Nanobody mutations against the putative mRNA interferase YoeB

The target is the putative mRNA interferase YoeB from Algoriphagus: MIFELFFTEKALKGIDRIKKSGNRKLLVKLEKLLDELEEHPYSGTGKPELLKNNYAGLWSRRLNLEHRLIYSIDAQKVTVTLISANGHYTESSR

The starting nanobody, numbered sequentially along its chain, is: QVQLVESGGGLVQVGGSLRLSCVVSGSTISSYIMGWYRQAPGKRREMVADIWFGGIIDYAGSVKGRFTISRDNAKKTSYLQMNNVKPEDTGVYYCRLTKLLDYWGQGTQVTVSS

The two are predicted to dock like this:
Amino acid sequence: MIFELFFTEKALKGIDRIKKSGNRKLLVKLEKLLDELEEHPYSGTGKPELLKNNYAGLWSRRLNLEHRLIYSIDAQKVTVTLISANGHYTESSR
Amino acid sequence: QVQLVESGGGLVQVGGSLRLSCVVSGSTISSYIMGWYRQAPGKRREMVADIWFGGIIDYAGSVKGRFTISRDNAKKTSYLQMNNVKPEDTGVYYCRLTKLLDYWGQGTQVTVSS
């Protein structure tokens, strides 16, 4: 079962910043996490974590100590939506 | 590391057929866009065909109806079936794998002879 990925504008901007930084190791990790999200979105590397409170229903994975990938999973539609890929805790911004 | 290796190139007569393969190592391919590009001497590299996750396929107008792109995600392989080849199809064919980063193969030569 392969989940279809969708990217919000915020996620695309975050990915673009990572690309422009020239940090290839971070991009390789991001691609790896995206592969995992498509094949097994609930488990894998980067310490998948279901977020709480204002972020109920959203997941987090770590790209490195500073960068996080925030996403939602819709098991009925078989989709994963990437919400953000930023280095700061933008998850607090709701 | 991600590596793409093309194979199947060679000499083919006008009107003949040739099948190119691209094997990917170091990554899955199911969520990637895979493509075939070609470059003739003195010309820019041009898109020949793209196959997206979800099965959407695009062809360059010059090859539509003659070439078929396909993929086998389990074998991490993309194929380009070239039928009814023409002299203008001569060039180096490159496999492309892309999601966030672009990965390219080394290329395989296709030469169409009369």
């Amino acid at each position: 079962m392969i989940f279809e990925l969708f990217f919000t504008e915020k996620a695309l901007k975050g990915i673009d910043r990572i690309k422009k930084s020239g940090n290839r190791k971070l991009l390789v990790k991001l691609e790896k996490l995206l592969d995992e999200l498509e094949e097994h979105p609930y488990s894998g590397t980067g310490k998948p974590e279901l977020l709480k409170n204002n972020y109920a229903g959203l997941w987090s994975r770590r790209l490195n100590l500073e960068h996080r990938l925030i996403y939602s999973i819709d098991a009925q539609k078989v989709t994963v939506t990437l919400i953000s890929a930023n280095g700061h805790y933008t998850e607090s911004s709701r | 590391q991600v590596q793409l290796v093309e194979s199947g190139g060679g000499l083919v007569q006008v009107g003949g057929s040739l099948r190119l393969s691209c094997v990917v190592s170091g990554s899955t391919i199911s969520s990637y866009i895979m493509g075939w590009y070609r470059q003739a001497p003195g010309k820019r590299r041009e898109m020949v065909a793209d196959i997206w996750f979800g099965g959407i396929i695009d062809y360059a107008g010059s090859v539509k109806g003659r070439f078929t792109i396909s993929r086998d995600n389990a074998k991490k392989t993309s194929y380009l079936q070239m039928n009814n080849v023409k002299p203008e199809d001569t060039g180096v064919y490159y496999c492309r794998l892309t999601k966030l980063l672009d990965y390219w193969g080394q290329g395989t030569q296709v030469t169409v002879s009369s």

Every structure and binding effect described here is a computational prediction, not a measurement.

Design 1. The binder receives S30H, S31K and Y32N in CDR1 and Y103D in CDR3, and predicted binding declines. Neither the starting sequence nor this variant can be placed reliably on the target, so there are no contacts to explain the decline.

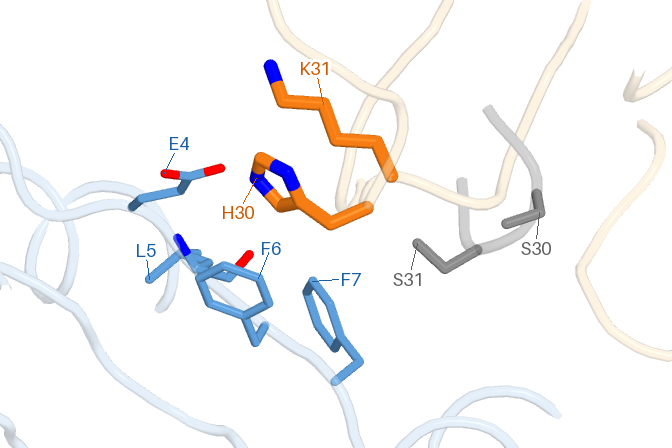
Binder S31K and S30H near target E4, L5, F6 and F7, with the old binder overlaid on the new pose (old side chains gray, new ones orange, target residues blue). The close-ups each come from a single predicted structure, whose polar contacts are dashed; only those that persist from model to model count as bonds in the text.

Design 2. With S27Y and S30D in CDR1, predicted affinity goes down. Two small serines give way to an aromatic ring and a negative charge, but the binding position stays uncertain.

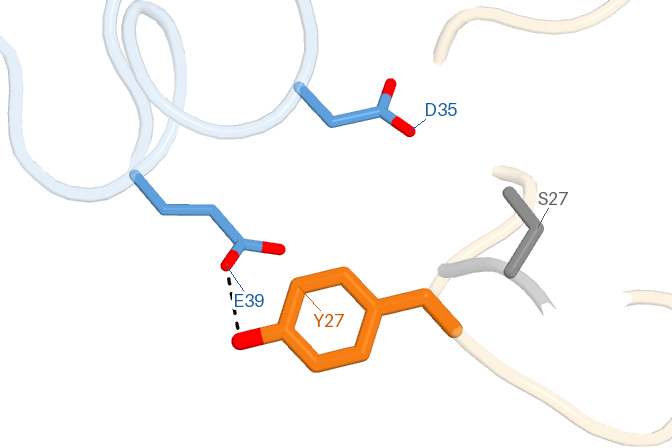
Binder S27Y with target D35 and E39.

Design 3. Following Y32R in CDR1 and L101F in CDR3, the binder is expected to bind about as tightly as the parent sequence, which is still the starting one. With neither docked convincingly, the tie says little about what these positions tolerate.

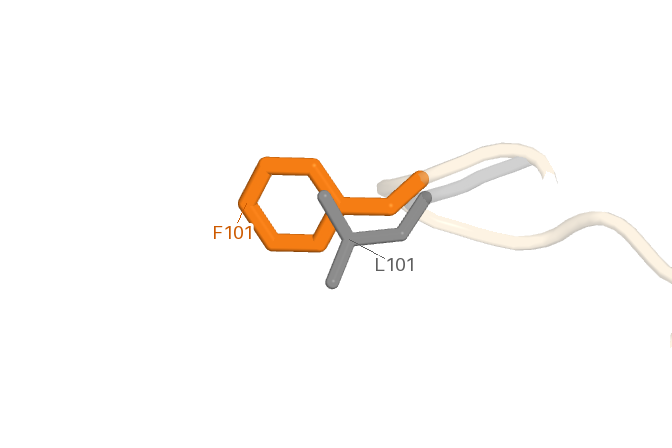
Binder L101F, old binder overlaid on the new pose, with no target residue close enough to draw.

Design 4. Judged against the parent sequence, S27F, S30G and Y32I in CDR1 plus Y103F in CDR3 diminish predicted binding. All four remove a hydroxyl, and the more hydrophobic loops still find no definite site.

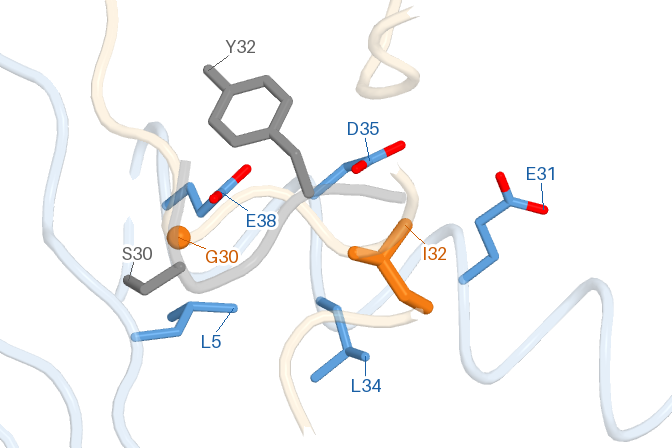
Binder Y32I and S30G near target E31, L34, D35 and E38, old binder overlaid on the new pose.

Design 5. For T28A in CDR1 and K99E in CDR3, computed affinity is compromised. One mutation removes a hydrogen-bonding group and the other reverses a charge, but the model is too uncertain to blame either.

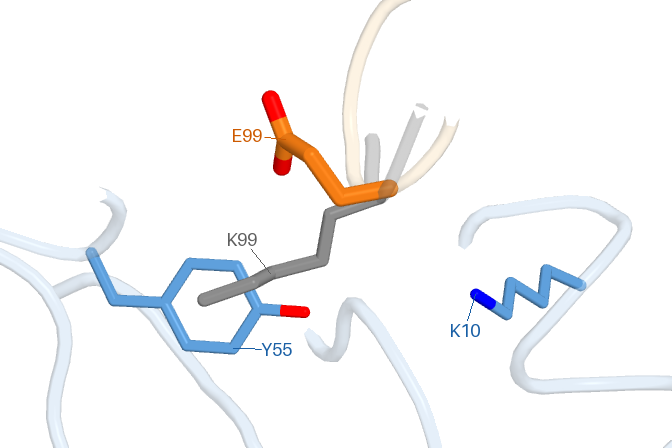
Binder K99E near target K10 and Y55, old binder overlaid on the new pose.

Design 6. Next come S30N and S31Y in CDR1 with L100A and L101R in CDR3, giving a looser predicted binder. CDR3 loses both leucine side chains, and again no trustworthy complex emerges.

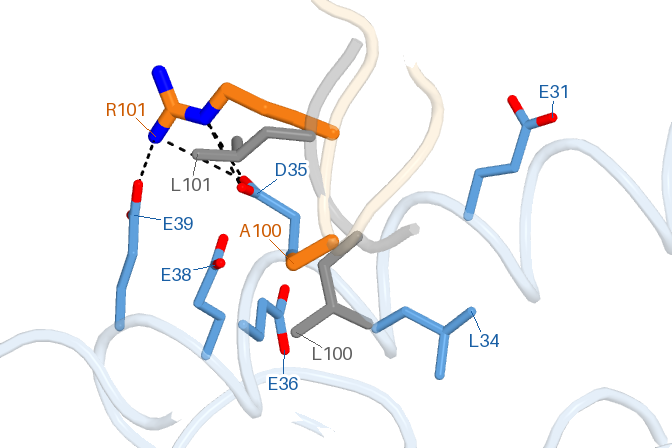
Binder L100A and L101R near target E31, L34, D35 and E38, old binder overlaid on the new pose.

Design 7. The mutations are S31K and Y32H in CDR1, and the computed result is a decline in binding. Adding a positive charge and a smaller ring here leaves the docking unresolved.

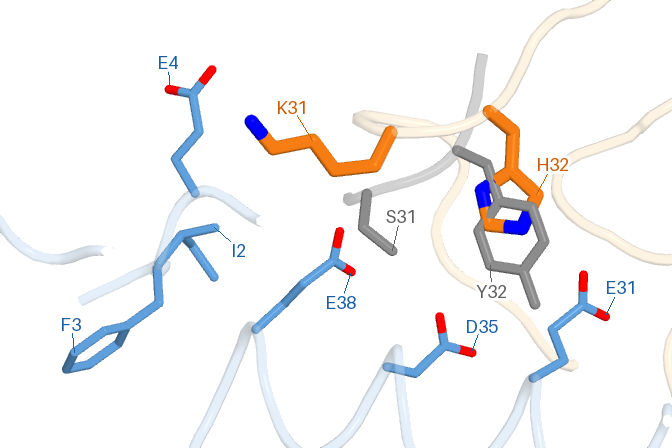
Binder S31K and Y32H with target I2, E31, D35 and E38.

Design 8. With S27G, S30K and S31D in CDR1 and L100R in CDR3, modelled affinity drops. These new charges bring no dependable contacts that could account for the result, and the starting sequence remains the parent.

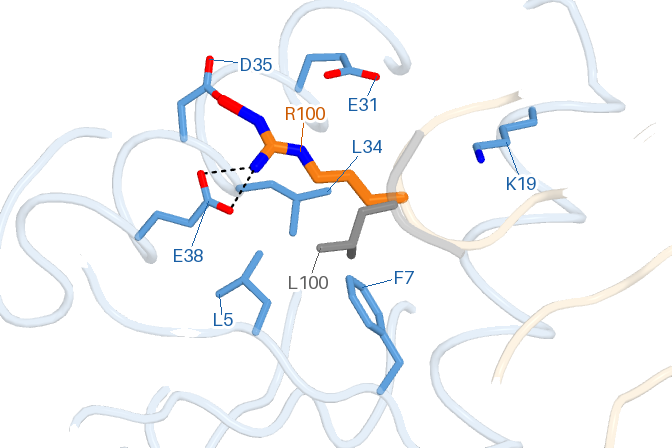
Binder L100R near target E31, L34, D35 and E38, old binder overlaid on the new pose.

Design 9. Following I33T in CDR1 and K99R in CDR3, the binder is predicted to bind far more tightly, and this becomes the parent sequence. A well-defined complex now appears along a target helix. Binder R99 forms salt bridges with target E31, D35 and E38, lies against E31 and L34, and hydrogen-bonds to the backbone of E31. Arginine's broad guanidinium group donates hydrogen bonds in several directions, which plausibly suits this acidic cluster. Binder T33 has no lasting target contact, but the mutations come together, so the gain belongs to the pair.

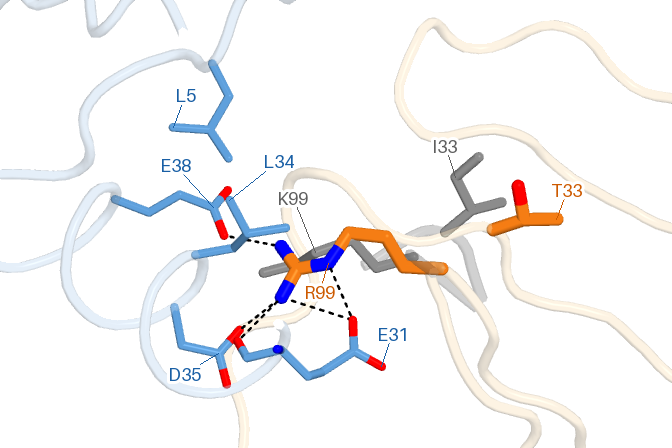
Binder K99R and I33T with target L5, E31, L34, D35 and E38.

Design 10. Against the new parent, Y32L in CDR1 and L101Q in CDR3 greatly diminish predicted binding. In the parent, binder Y32 rests against target E31 and hydrogen-bonds to D35, a bond that leucine's side chain cannot make. Binder L101 covers target L27 and V28, a greasy patch less suited to glutamine, while its backbone hydrogen-bonds to E31. Either loss could explain why the complex is no longer well defined.

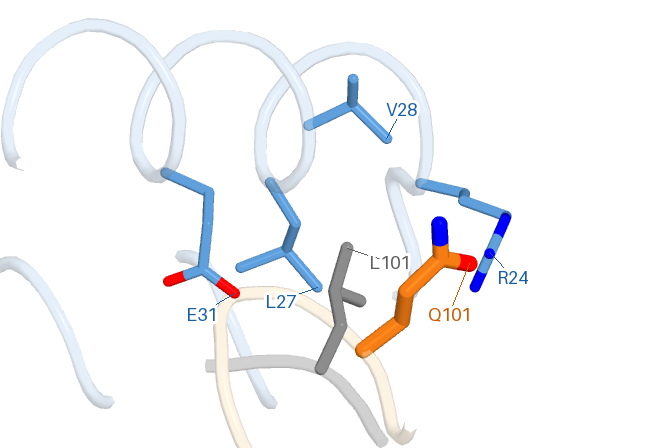
Binder L101Q near target R24, L27, V28 and E31, variant overlaid on the earlier pose.

Design 11. For S27N, T28H and Y32K in CDR1 with R99G in CDR3, predicted affinity is severely compromised. Binder S27 only grazes target D35 in the parent, but T28 hydrogen-bonds to D35 and E38 and sits against D35 and E39. Replacing T28, Y32 and R99 together probably dismantles much of the network around the target's acidic residues, and the variant has no reliable placement.

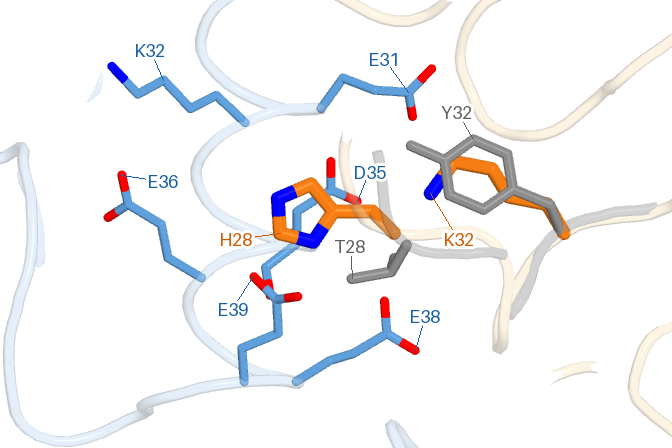
Binder T28H and Y32K near target E31, D35, E38 and E39, variant overlaid on the earlier pose.

Design 12. The pair under evaluation is R99Y and L100K in CDR3, and the result is a far looser predicted binder that no longer docks convincingly. Tyrosine cannot replace arginine's salt bridges. The parent's L100 nestles against target L30, E31 and L34 and makes a backbone hydrogen bond to E31, so lysine would bring a charge into a largely hydrophobic spot.

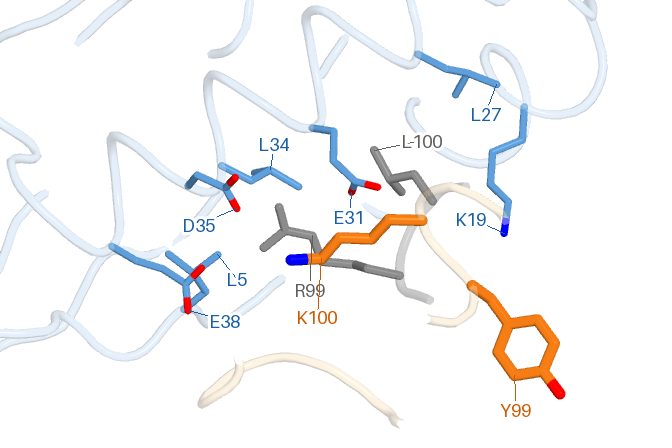
Binder R99Y and L100K near target E31, L34, D35 and E38, variant overlaid on the earlier pose.

Design 13. The binder receives R99F and L101K in CDR3, and predicted binding declines sharply, leaving its position uncertain. The likely problem is a double mismatch: a nonpolar ring where the target offers carboxylates, and a charge where it offers L27 and V28. Keeping the same net charge in the loop does not appear to be enough.

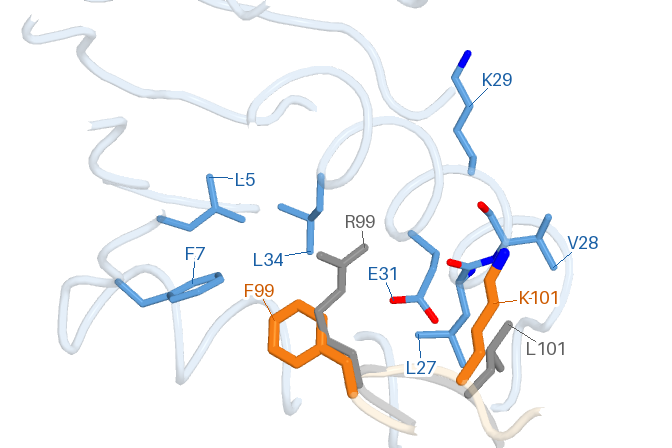
Binder R99F and L101K near target L27, V28, E31 and L34, variant overlaid on the earlier pose.

Design 14. With F53S in CDR2 and D102E in CDR3, predicted affinity goes up, and both mutations join the parent sequence. Neither position touches the target consistently before or after, so the contacts do not explain the gain. An indirect effect on loop shape is possible.

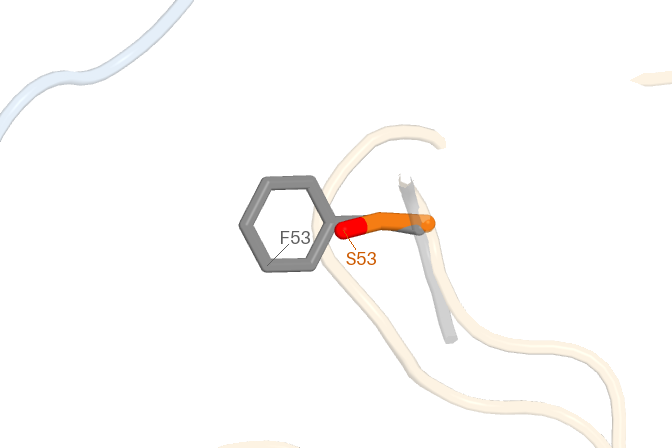
Binder F53S, with no target residue close enough to draw.

Design 15. Following Y32K in CDR1 and L101G in CDR3, the binder is expected to bind far less tightly, and its placement becomes doubtful. Lysine might seem a good partner for target E31 and D35, but it lacks the flat ring that binder Y32 lays against them while hydrogen-bonding to D35. Glycine also leaves nothing to cover target L27 and V28, so the cost cannot be assigned to one mutation.

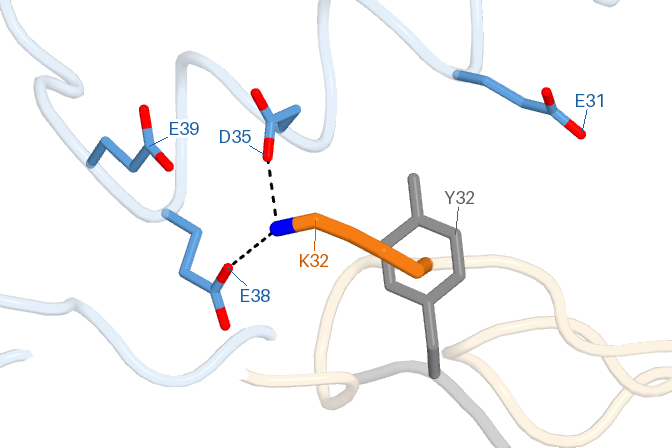
Binder Y32K with target E31, D35, E38 and E39.

Design 16. Judged against the parent sequence, T33I in CDR1 and R99K in CDR3, both returns to starting residues, greatly diminish predicted binding. Binder K99 keeps salt bridges to target D35 and E38 but loses arginine's interactions with E31 and L34. Binder T28 lets go of D35, and the S31 backbone loses its hydrogen bond to E38. A new hydrogen bond from binder S27 to D35 and contact between binder Y103 and E31 do not compensate. This suggests that arginine offers more than charge, although position 33, still without a stable target contact, may contribute indirectly.

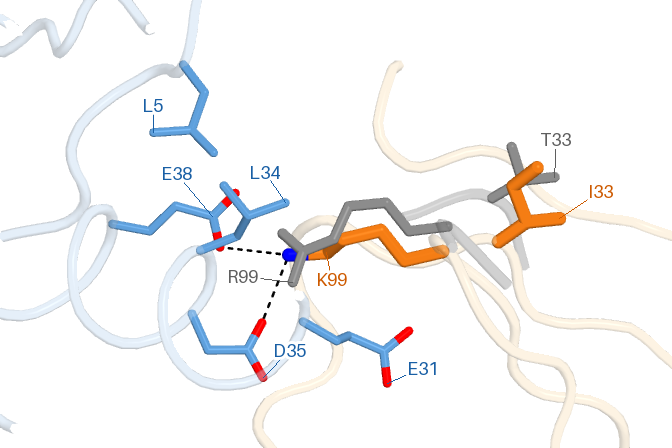
Binder R99K and T33I with target L5, E31, L34, D35 and E38.

Design 17. For S31N in CDR1 and L100E in CDR3, computed affinity is badly compromised, and no dependable complex remains. The parent's S31 hydrogen-bonds to target E38 through both backbone and side chain, an arrangement the larger asparagine may disturb. Glutamate at binder position 100 would face target L30 and L34 and the like charge of E31, probably a poor substitute for leucine.

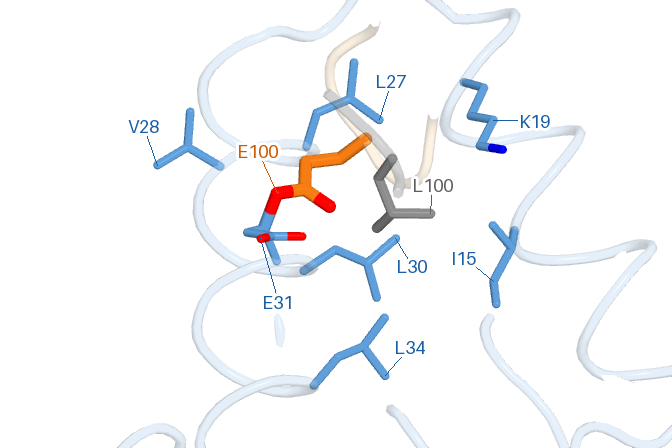
Binder L100E with target L27, L30, E31 and L34.

Design 18. Here S30Y in CDR1 is evaluated with W52T, G54D and I56S in CDR2, giving a tighter predicted binder, and all four are kept. Binder S30 only brushes target I2 and E38, whereas Y30 settles against I2, in a loop at the target's N-terminus. That added hydrophobic contact may help. The CDR2 positions make no persistent target contact before or after, but their share of the gain cannot be separated out.

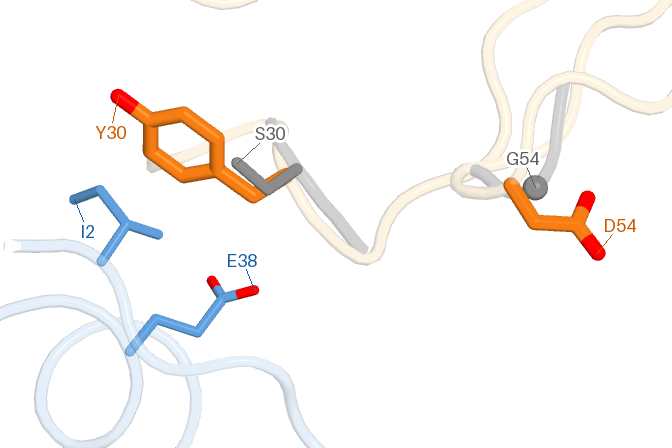
Binder S30Y and G54D with target I2 and E38.

Design 18 is the best overall, with far better predicted binding than the start. It carries S30Y, I33T, W52T, F53S, G54D, I56S, K99R and D102E: QVQLVESGGGLVQVGGSLRLSCVVSGSTIYSYTMGWYRQAPGKRREMVADITSDGSIDYAGSVKGRFTISRDNAKKTSYLQMNNVKPEDTGVYYCRLTRLLEYWGQGTQVTVSS

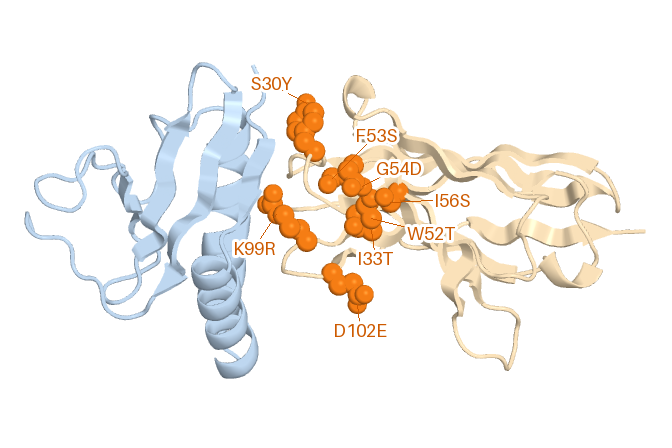
The whole final complex, target pale blue and binder pale orange, with side chains that differ from the start as orange spheres.

The predictions favor a binder that matches both the acidic and the hydrophobic parts of one target helix. For target E31, D35 and E38, they favor arginine at binder position 99, surrounded by neutral hydrogen-bond donors: T28 for D35 and E38, S31 for E38, Y32 for D35, and Y103 for E31. For target L27, V28, L30 and L34, they favor leucines at binder positions 100 and 101, whose backbones also hydrogen-bond to E31. At the edge, tyrosine at binder position 30 reaches target I2, while CDR2 accepts small polar residues and makes no stable contact.

In this binding mode, the predictions argue against replacing binder R99, even with lysine, against exchanging Y32 for leucine or lysine, and against charged, polar or missing side chains in place of L100 and L101. Every design combines mutations, so these position-by-position preferences are inferences.